Engineer: A lysine sits in a loop of our target, the Surfeit locus protein from Actinidia, and the binder facing it is a nanobody.

The target sequence is: MGKKGVKGGGATNDKEGKNLLGQPSFKELENGRFKCVEMGHEVPYHAKDLYANPKHCRLGLIDAAVARNQPPLNMFLPNPLSSSKLICKLTGDTVNKSEEHIWKHINGKTFLQYVREKGS

The starting nanobody is: EVQLVESGGGQVETGGSLRLSCQASGSISSIDDMAWFRQRPGKEREFVATINIRNGLTTYGSSVKGRFTISRDNAKSTVYLQMNSLKPEDTAVYYCYAYRGYDESWGQGTQVTVSS

Co-folded model of the target and the binder:
Amino acid sequence: MGKKGVKGGGATNDKEGKNLLGQPSFKELENGRFKCVEMGHEVPYHAKDLYANPKHCRLGLIDAAVARNQPPLNMFLPNPLSSSKLICKLTGDTVNKSEEHIWKHINGKTFLQYVREKGS
Amino acid sequence: EVQLVESGGGQVETGGSLRLSCQASGSISSIDDMAWFRQRPGKEREFVATINIRNGLTTYGSSVKGRFTISRDNAKSTVYLQMNSLKPEDTAVYYCYAYRGYDESWGQGTQVTVSS
């Protein structure tokens, strides 16, 4: 199976980053069950689509990407004071933990200005 | 399994300086980021500064940018917060924080009091 590539922000402007991180990954276990790589849940084959609750799945993908330093989430730190928020490591801003808010932030004027300043 | 010990807190006059230290011990080889948070009287904890341990990149909260500097000494497993041009509103308990993918640790906090 092909690994989902990381795409830059703005590739899906009409969707405003709703699928920024793509789909969850599964690892087949010897008992025929599948383990979600990002969230650690084990599901039977038939439940892979049914257990992929869009909201819980999206939050889990964000958490995994932050923990693994996967671009573009390598620019964020979990906010230990609120499980619903992240701290941007470039701007210091608090950002709501959703793919849409993350996408808007990394495509925002303030964030991009910081990238130029720290990248130069 | 990571322990964080802060030091360097105390009382200082407005305009003065202090340097906080946070020494990490235990299973420290996988720490990605270390940070400082603070809790001002009557307020919620807030972000102060963070440093990426591997590449040294730093970021600051807007209320301290230009006055505070976070730095590292990886050989001592220590992160510092140099606080200059201190104001009474910087009075707070300052907490060290370490993040290492899927895990986090906090220090016990150190009091900083800035008198007018």

How do they meet?

Analyst: That lysine, Lys89, forms a salt bridge with binder Asp33, while the binder's framework covers target Pro80, Leu81 and Ile87. Numbering is sequential along each chain, not by an antibody scheme. Every structure and outcome here is a computed prediction, with no assay behind it.

Engineer: What about Asp33Leu in the binder's CDR1 with Tyr102Phe in CDR3?

Analyst: Besides its salt bridge, Asp33 touches target Leu77; Tyr102 lies against target Ala64 and Ala67 and hydrogen-bonds to Arg68. The pair is predicted to destabilize the complex greatly. No reliable pose emerges, and losing either polar interaction could be responsible.

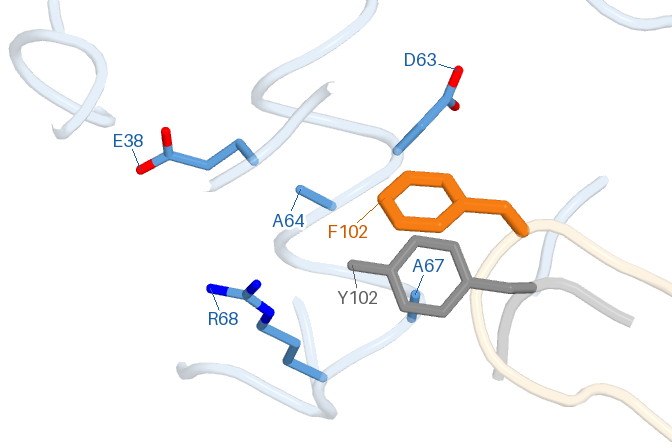
Tyr102Phe is shown with the old side chain gray, the new one orange, and target residues including Ala64, Ala67 and Arg68 blue. In every panel, a dashed line is a polar contact in that particular model; the text follows the consensus of the predictions, so the two can differ.

Engineer: And Tyr99Phe, in CDR3?

Analyst: Tyr99 rests on target Leu77 and Pro78 and hydrogen-bonds to the Ala67 backbone. Strong destabilization is predicted, with no dependable placement of the binder. Only the hydroxyl is removed, which suggests that a polar tip matters here.

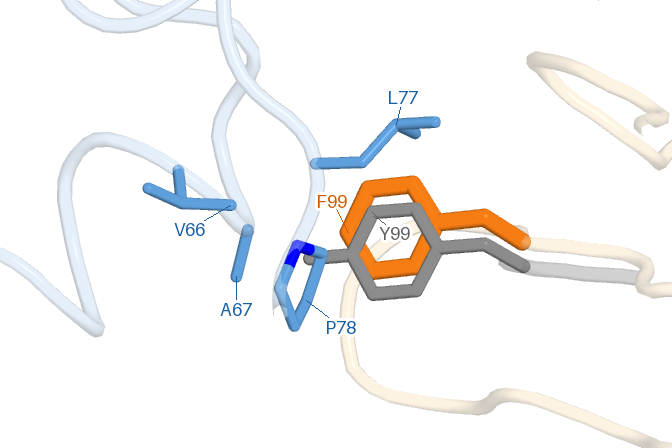
Tyr99Phe appears beside target Ala67, Leu77 and Pro78.

Engineer: What does Thr59Asn do in CDR2?

Analyst: Thr59 fits against target Lys89, Leu90 and Thr91, hydrogen-bonding to the Lys89 backbone. The mutation is predicted to destabilize the complex severely. The pose is uncertain, but this loop may need threonine's compact, branched shape.

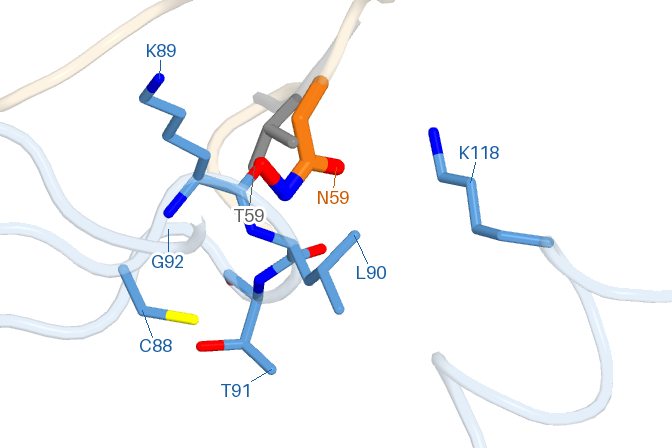
Thr59Asn is drawn with target Lys89, Leu90 and Thr91.

Engineer: Suppose Thr59Asp comes with Asp32Phe in CDR1?

Analyst: Thr59 holds that same loop, while Asp32 only grazes target Ala67. This mutant is also predicted to be far less stable, without a trustworthy pose. That fits a preference for threonine, although Asp32Phe may contribute.

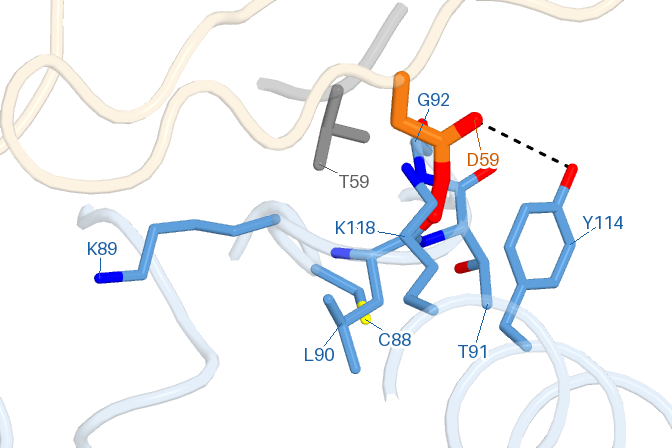
Thr59Asp is shown near target Lys89, Thr91 and Lys118.

Engineer: How about Tyr97Glu and Tyr99Trp, both in CDR3?

Analyst: Tyr97 covers target Leu77 and Pro80, next to Tyr99 on Leu77 and Pro78. Together the mutations are predicted to destabilize the complex sharply, and no clear arrangement results. Charge on a nonpolar patch or an oversized ring could explain it.

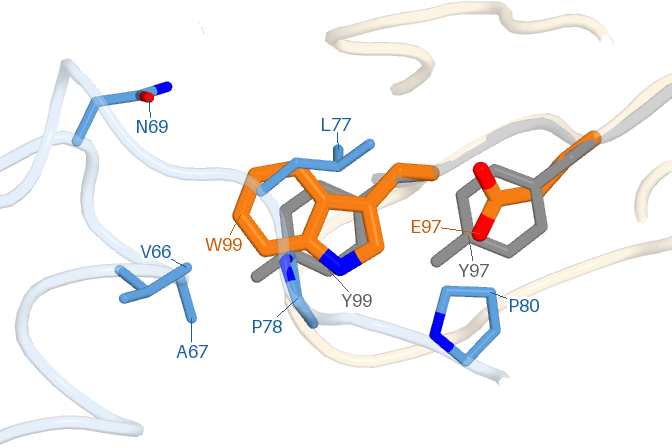
Tyr97Glu and Tyr99Trp are laid onto the earlier design's pose near target Leu77, Pro78 and Pro80.

Engineer: What happens with Thr58Tyr in CDR2?

Analyst: Thr58 hydrogen-bonds through its backbone to target Lys118. Tyrosine is predicted to stabilize the complex greatly, and this mutant becomes the running best. That bond persists, binder Thr59 trades its hydrogen bond to the Lys89 backbone for the backbones of target Leu90 and Gly92, and Asp33 now presses against Lys89. The ring gains no contact itself, so the benefit may come from reseating nearby residues.

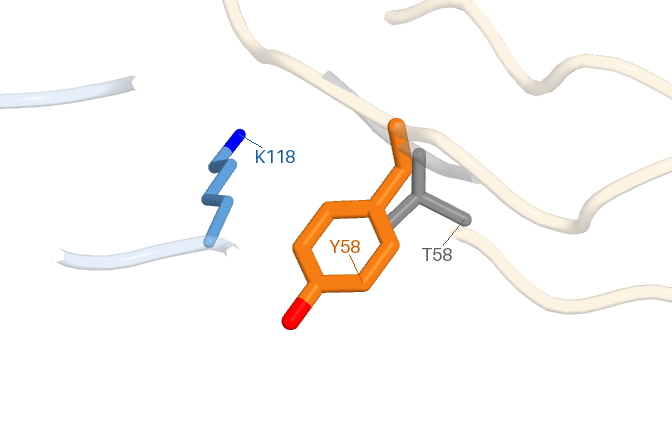
Thr58Tyr appears with target Lys118.

Engineer: Building on that, what about Leu57Tyr in CDR2 with Tyr99Glu?

Analyst: Leu57 leans on target Lys89, and Tyr99 on Leu77 and Pro78. The prediction is heavy destabilization, with the pose unresolved. Glutamate may suit the nearby backbone carbonyls poorly, or the new tyrosine may crowd Lys89.

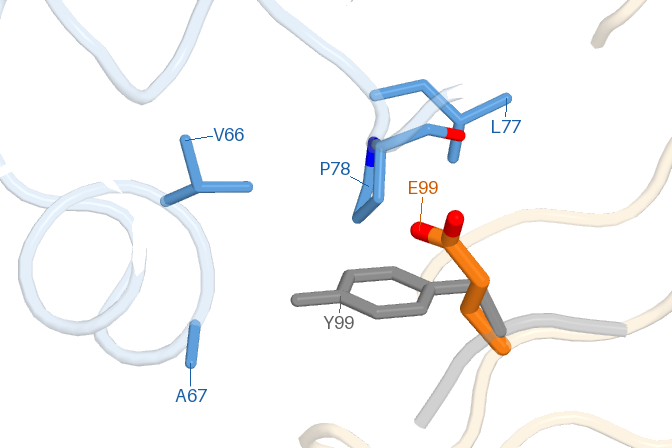
Tyr99Glu is overlaid on the earlier design's pose beside target Val66, Ala67, Leu77 and Pro78.

Engineer: And Asn52Trp in CDR2 with Tyr97Phe?

Analyst: Asn52 hardly reaches target Lys89, while Tyr97 sits on Leu77 and Pro80. The pair is predicted to stabilize the complex, so both carry forward. Trp52 contacts target Asn74 and Lys89, Phe97 keeps Pro80, and binder Asp32 gains a hydrogen bond to target Asn69, though Thr59 loses its packing against Leu90. Added burial may help, but neither mutation is isolated.

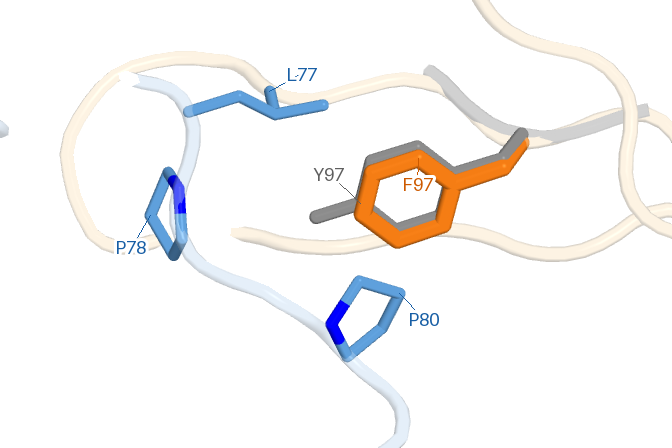
Tyr97Phe is drawn against target Leu77, Pro78 and Pro80.

Engineer: What if Trp52Asp is combined with Tyr99Lys?

Analyst: Trp52 has those Asn74 and Lys89 contacts, and Tyr99 now touches target Val66, Leu77 and Pro78. Further stabilization is predicted, making this the running best. Asp52 forms a salt bridge with Lys89. Lys99 lies along Val66 and Pro78 and hydrogen-bonds to the Val66 backbone and target Asn69. Its flexible, donor-tipped chain plausibly suits this spot better than phenylalanine, tryptophan or glutamate, although the gain could come from Asp52.

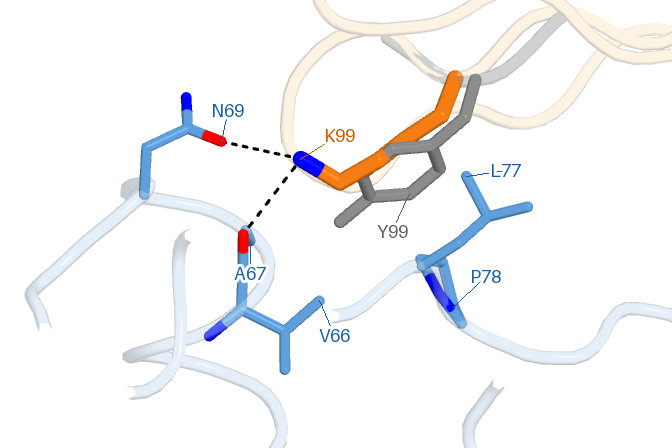
Tyr99Lys is shown among target Val66, Asn69 and Pro78.

Engineer: How does Phe97Ile fare?

Analyst: Phe97 rests against target Pro80. Isoleucine is predicted to destabilize the complex. It still reaches Pro80, but binder Lys99 loses its bond to Asn69. A flat ring may fit the proline better and help position CDR3.

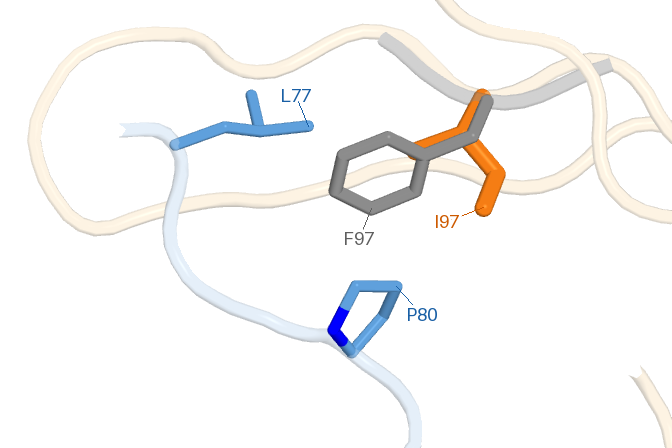
Phe97Ile appears next to target Leu77 and Pro80.

Engineer: And Phe97Leu with Gly101Tyr, also in CDR3?

Analyst: Phe97 has its Pro80 contact, and Gly101 just brushes target Ala67. These are predicted to destabilize the complex greatly, leaving no credible pose. Either the lost ring or the loss of glycine's backbone freedom might be the cause.

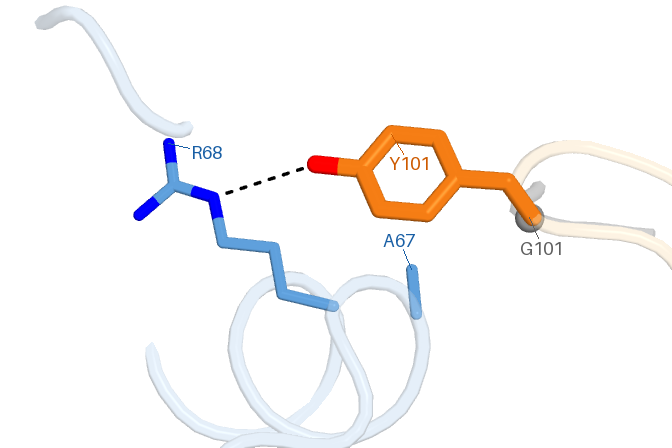
Gly101Tyr is drawn near target Ala67 and Arg68.

Engineer: What about Asp33Glu with Asp52Ser?

Analyst: Both aspartates pair with target Lys89, and Asp33 also touches Leu77. The complex is predicted to be less stable. Glu33 keeps those contacts, but Ser52 offers Lys89 a hydrogen bond in place of a salt bridge. Binder Asp32 and Lys99 lose their bonds to Asn69 and Val66, respectively. Weaker charge pairing and those losses may outweigh new contacts elsewhere in CDR2.

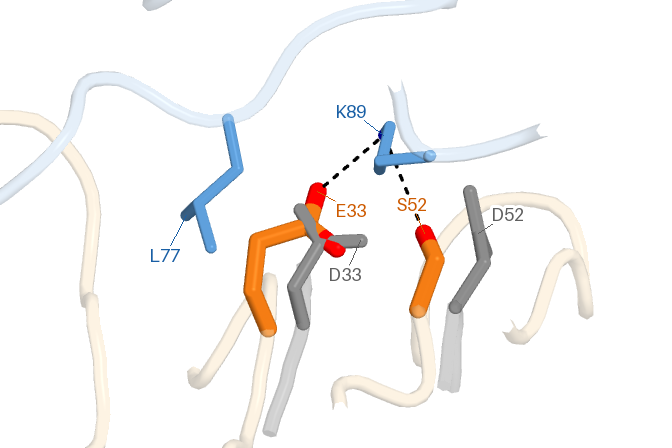
Asp33Glu and Asp52Ser are shown with target Leu77 and Lys89.

Engineer: What does Tyr102Trp do?

Analyst: In the running best, Tyr102 lies on target Ala64 and Ala67. Predicted stability is essentially unchanged, so tyrosine stays. Tryptophan keeps both contacts and adds target Asp63, suggesting that this helix face accepts a larger ring without rewarding it.

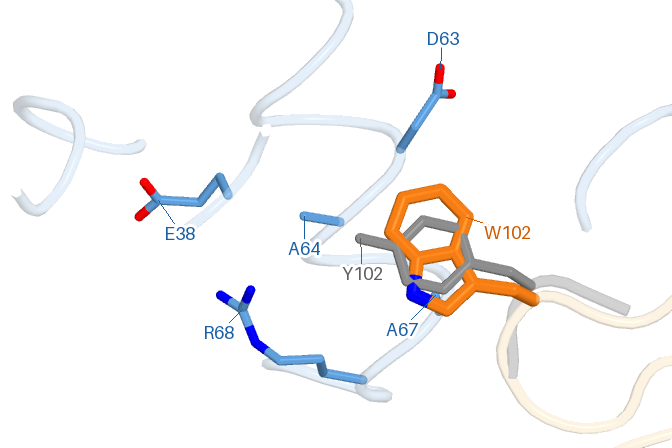
Tyr102Trp appears beside target Asp63, Ala64 and Ala67.

Engineer: And Asp32Tyr with Leu57Ile?

Analyst: Asp32 hydrogen-bonds to target Asn69, and Leu57 spans target Met75 and Lys89. The mutations are predicted to destabilize the complex. Tyr32 touches Asn69 without the bond, Ile57 misses Met75, and binder Asp33 and Asp52 sit less snugly against Lys89. Either mutation could account for the looser fit.

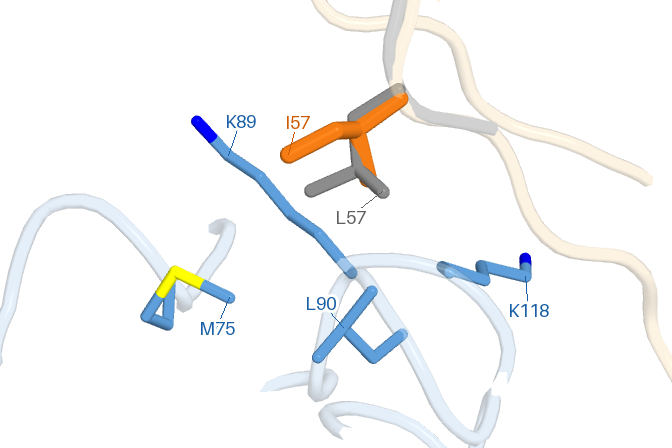
Leu57Ile is drawn with target Met75, Lys89 and Leu90.

Engineer: How about Asp33Ser with Gly101Asp?

Analyst: Asp33 contacts target Leu77 and pairs with Lys89, while Gly101 skims Ala67. A large destabilization is predicted. Ser33 keeps only a hydrogen bond to Lys89, and Asp101 still scarcely meets Ala67. The lost salt bridge is a likely cause, though replacing glycine may also cost something.

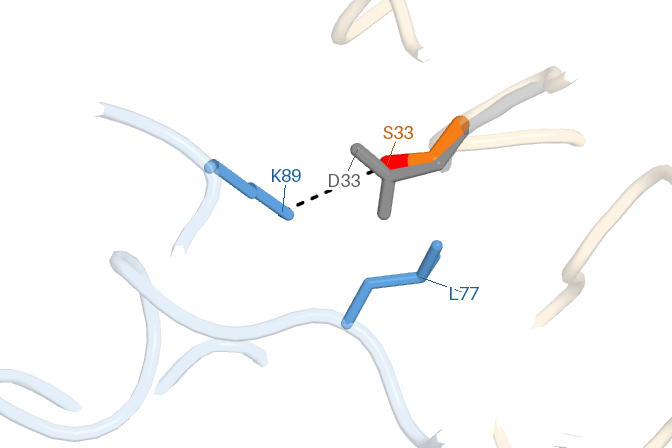
Asp33Ser is shown facing target Leu77 and Lys89.

Engineer: And Asp32Ser with Phe97Met?

Analyst: Asp32 bonds to target Asn69, and Phe97 covers Pro80. This pair is predicted to destabilize the complex strongly. Ser32 makes no lasting contact, and Met97 only grazes Leu77 and Pro80, so both sites probably lose support.

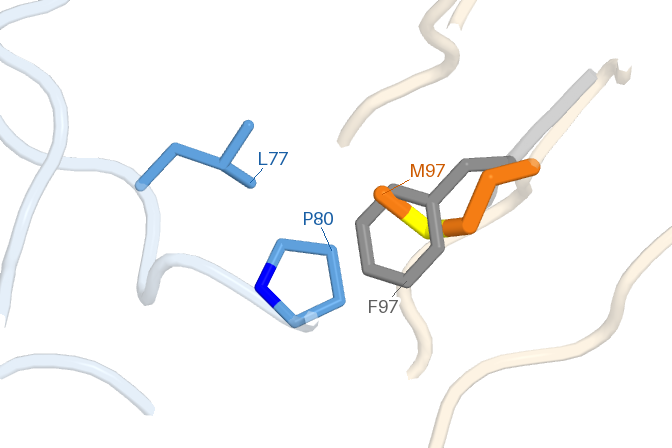
Phe97Met appears near target Leu77 and Pro80.

Engineer: Which design is best overall?

Analyst: The one carrying Asn52Asp, Thr58Tyr, Tyr97Phe and Tyr99Lys relative to the start. It is predicted to form a far more stable complex, with a confidently modelled interface.

Its sequence is: EVQLVESGGGQVETGGSLRLSCQASGSISSIDDMAWFRQRPGKEREFVATIDIRNGLYTYGSSVKGRFTISRDNAKSTVYLQMNSLKPEDTAVYYCFAKRGYDESWGQGTQVTVSS

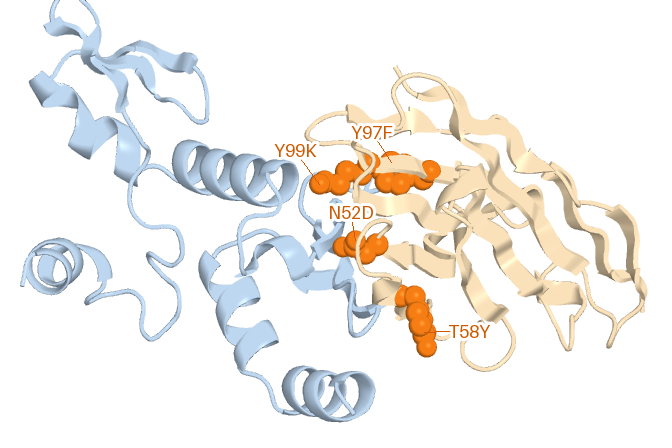
The whole final complex shows the target pale blue, the binder pale orange, and side chains that differ from the start as orange spheres.

Engineer: So what does this target want from a binder?

Analyst: The predictions favor aspartates at binder positions 33 and 52 around target Lys89, with Leu57 alongside, and Tyr58 beside a Thr59 that bonds to the loop's backbone. They favor a flexible hydrogen-bond donor at 99 for target Val66 and Asn69, with Asp32 also reaching Asn69. Binder Phe97 and framework Phe37, Arg45, Phe47 and Trp106 cover the nonpolar patch of target Pro80, Leu81 and Ile87, while position 102 accepts tyrosine or tryptophan.

The clearest things to avoid are asparagine at 59, phenylalanine at 99 and isoleucine at 97. Replacing Asp32, Asp33, Leu57 or Gly101 also looks unfavorable, though that evidence comes only from paired mutations.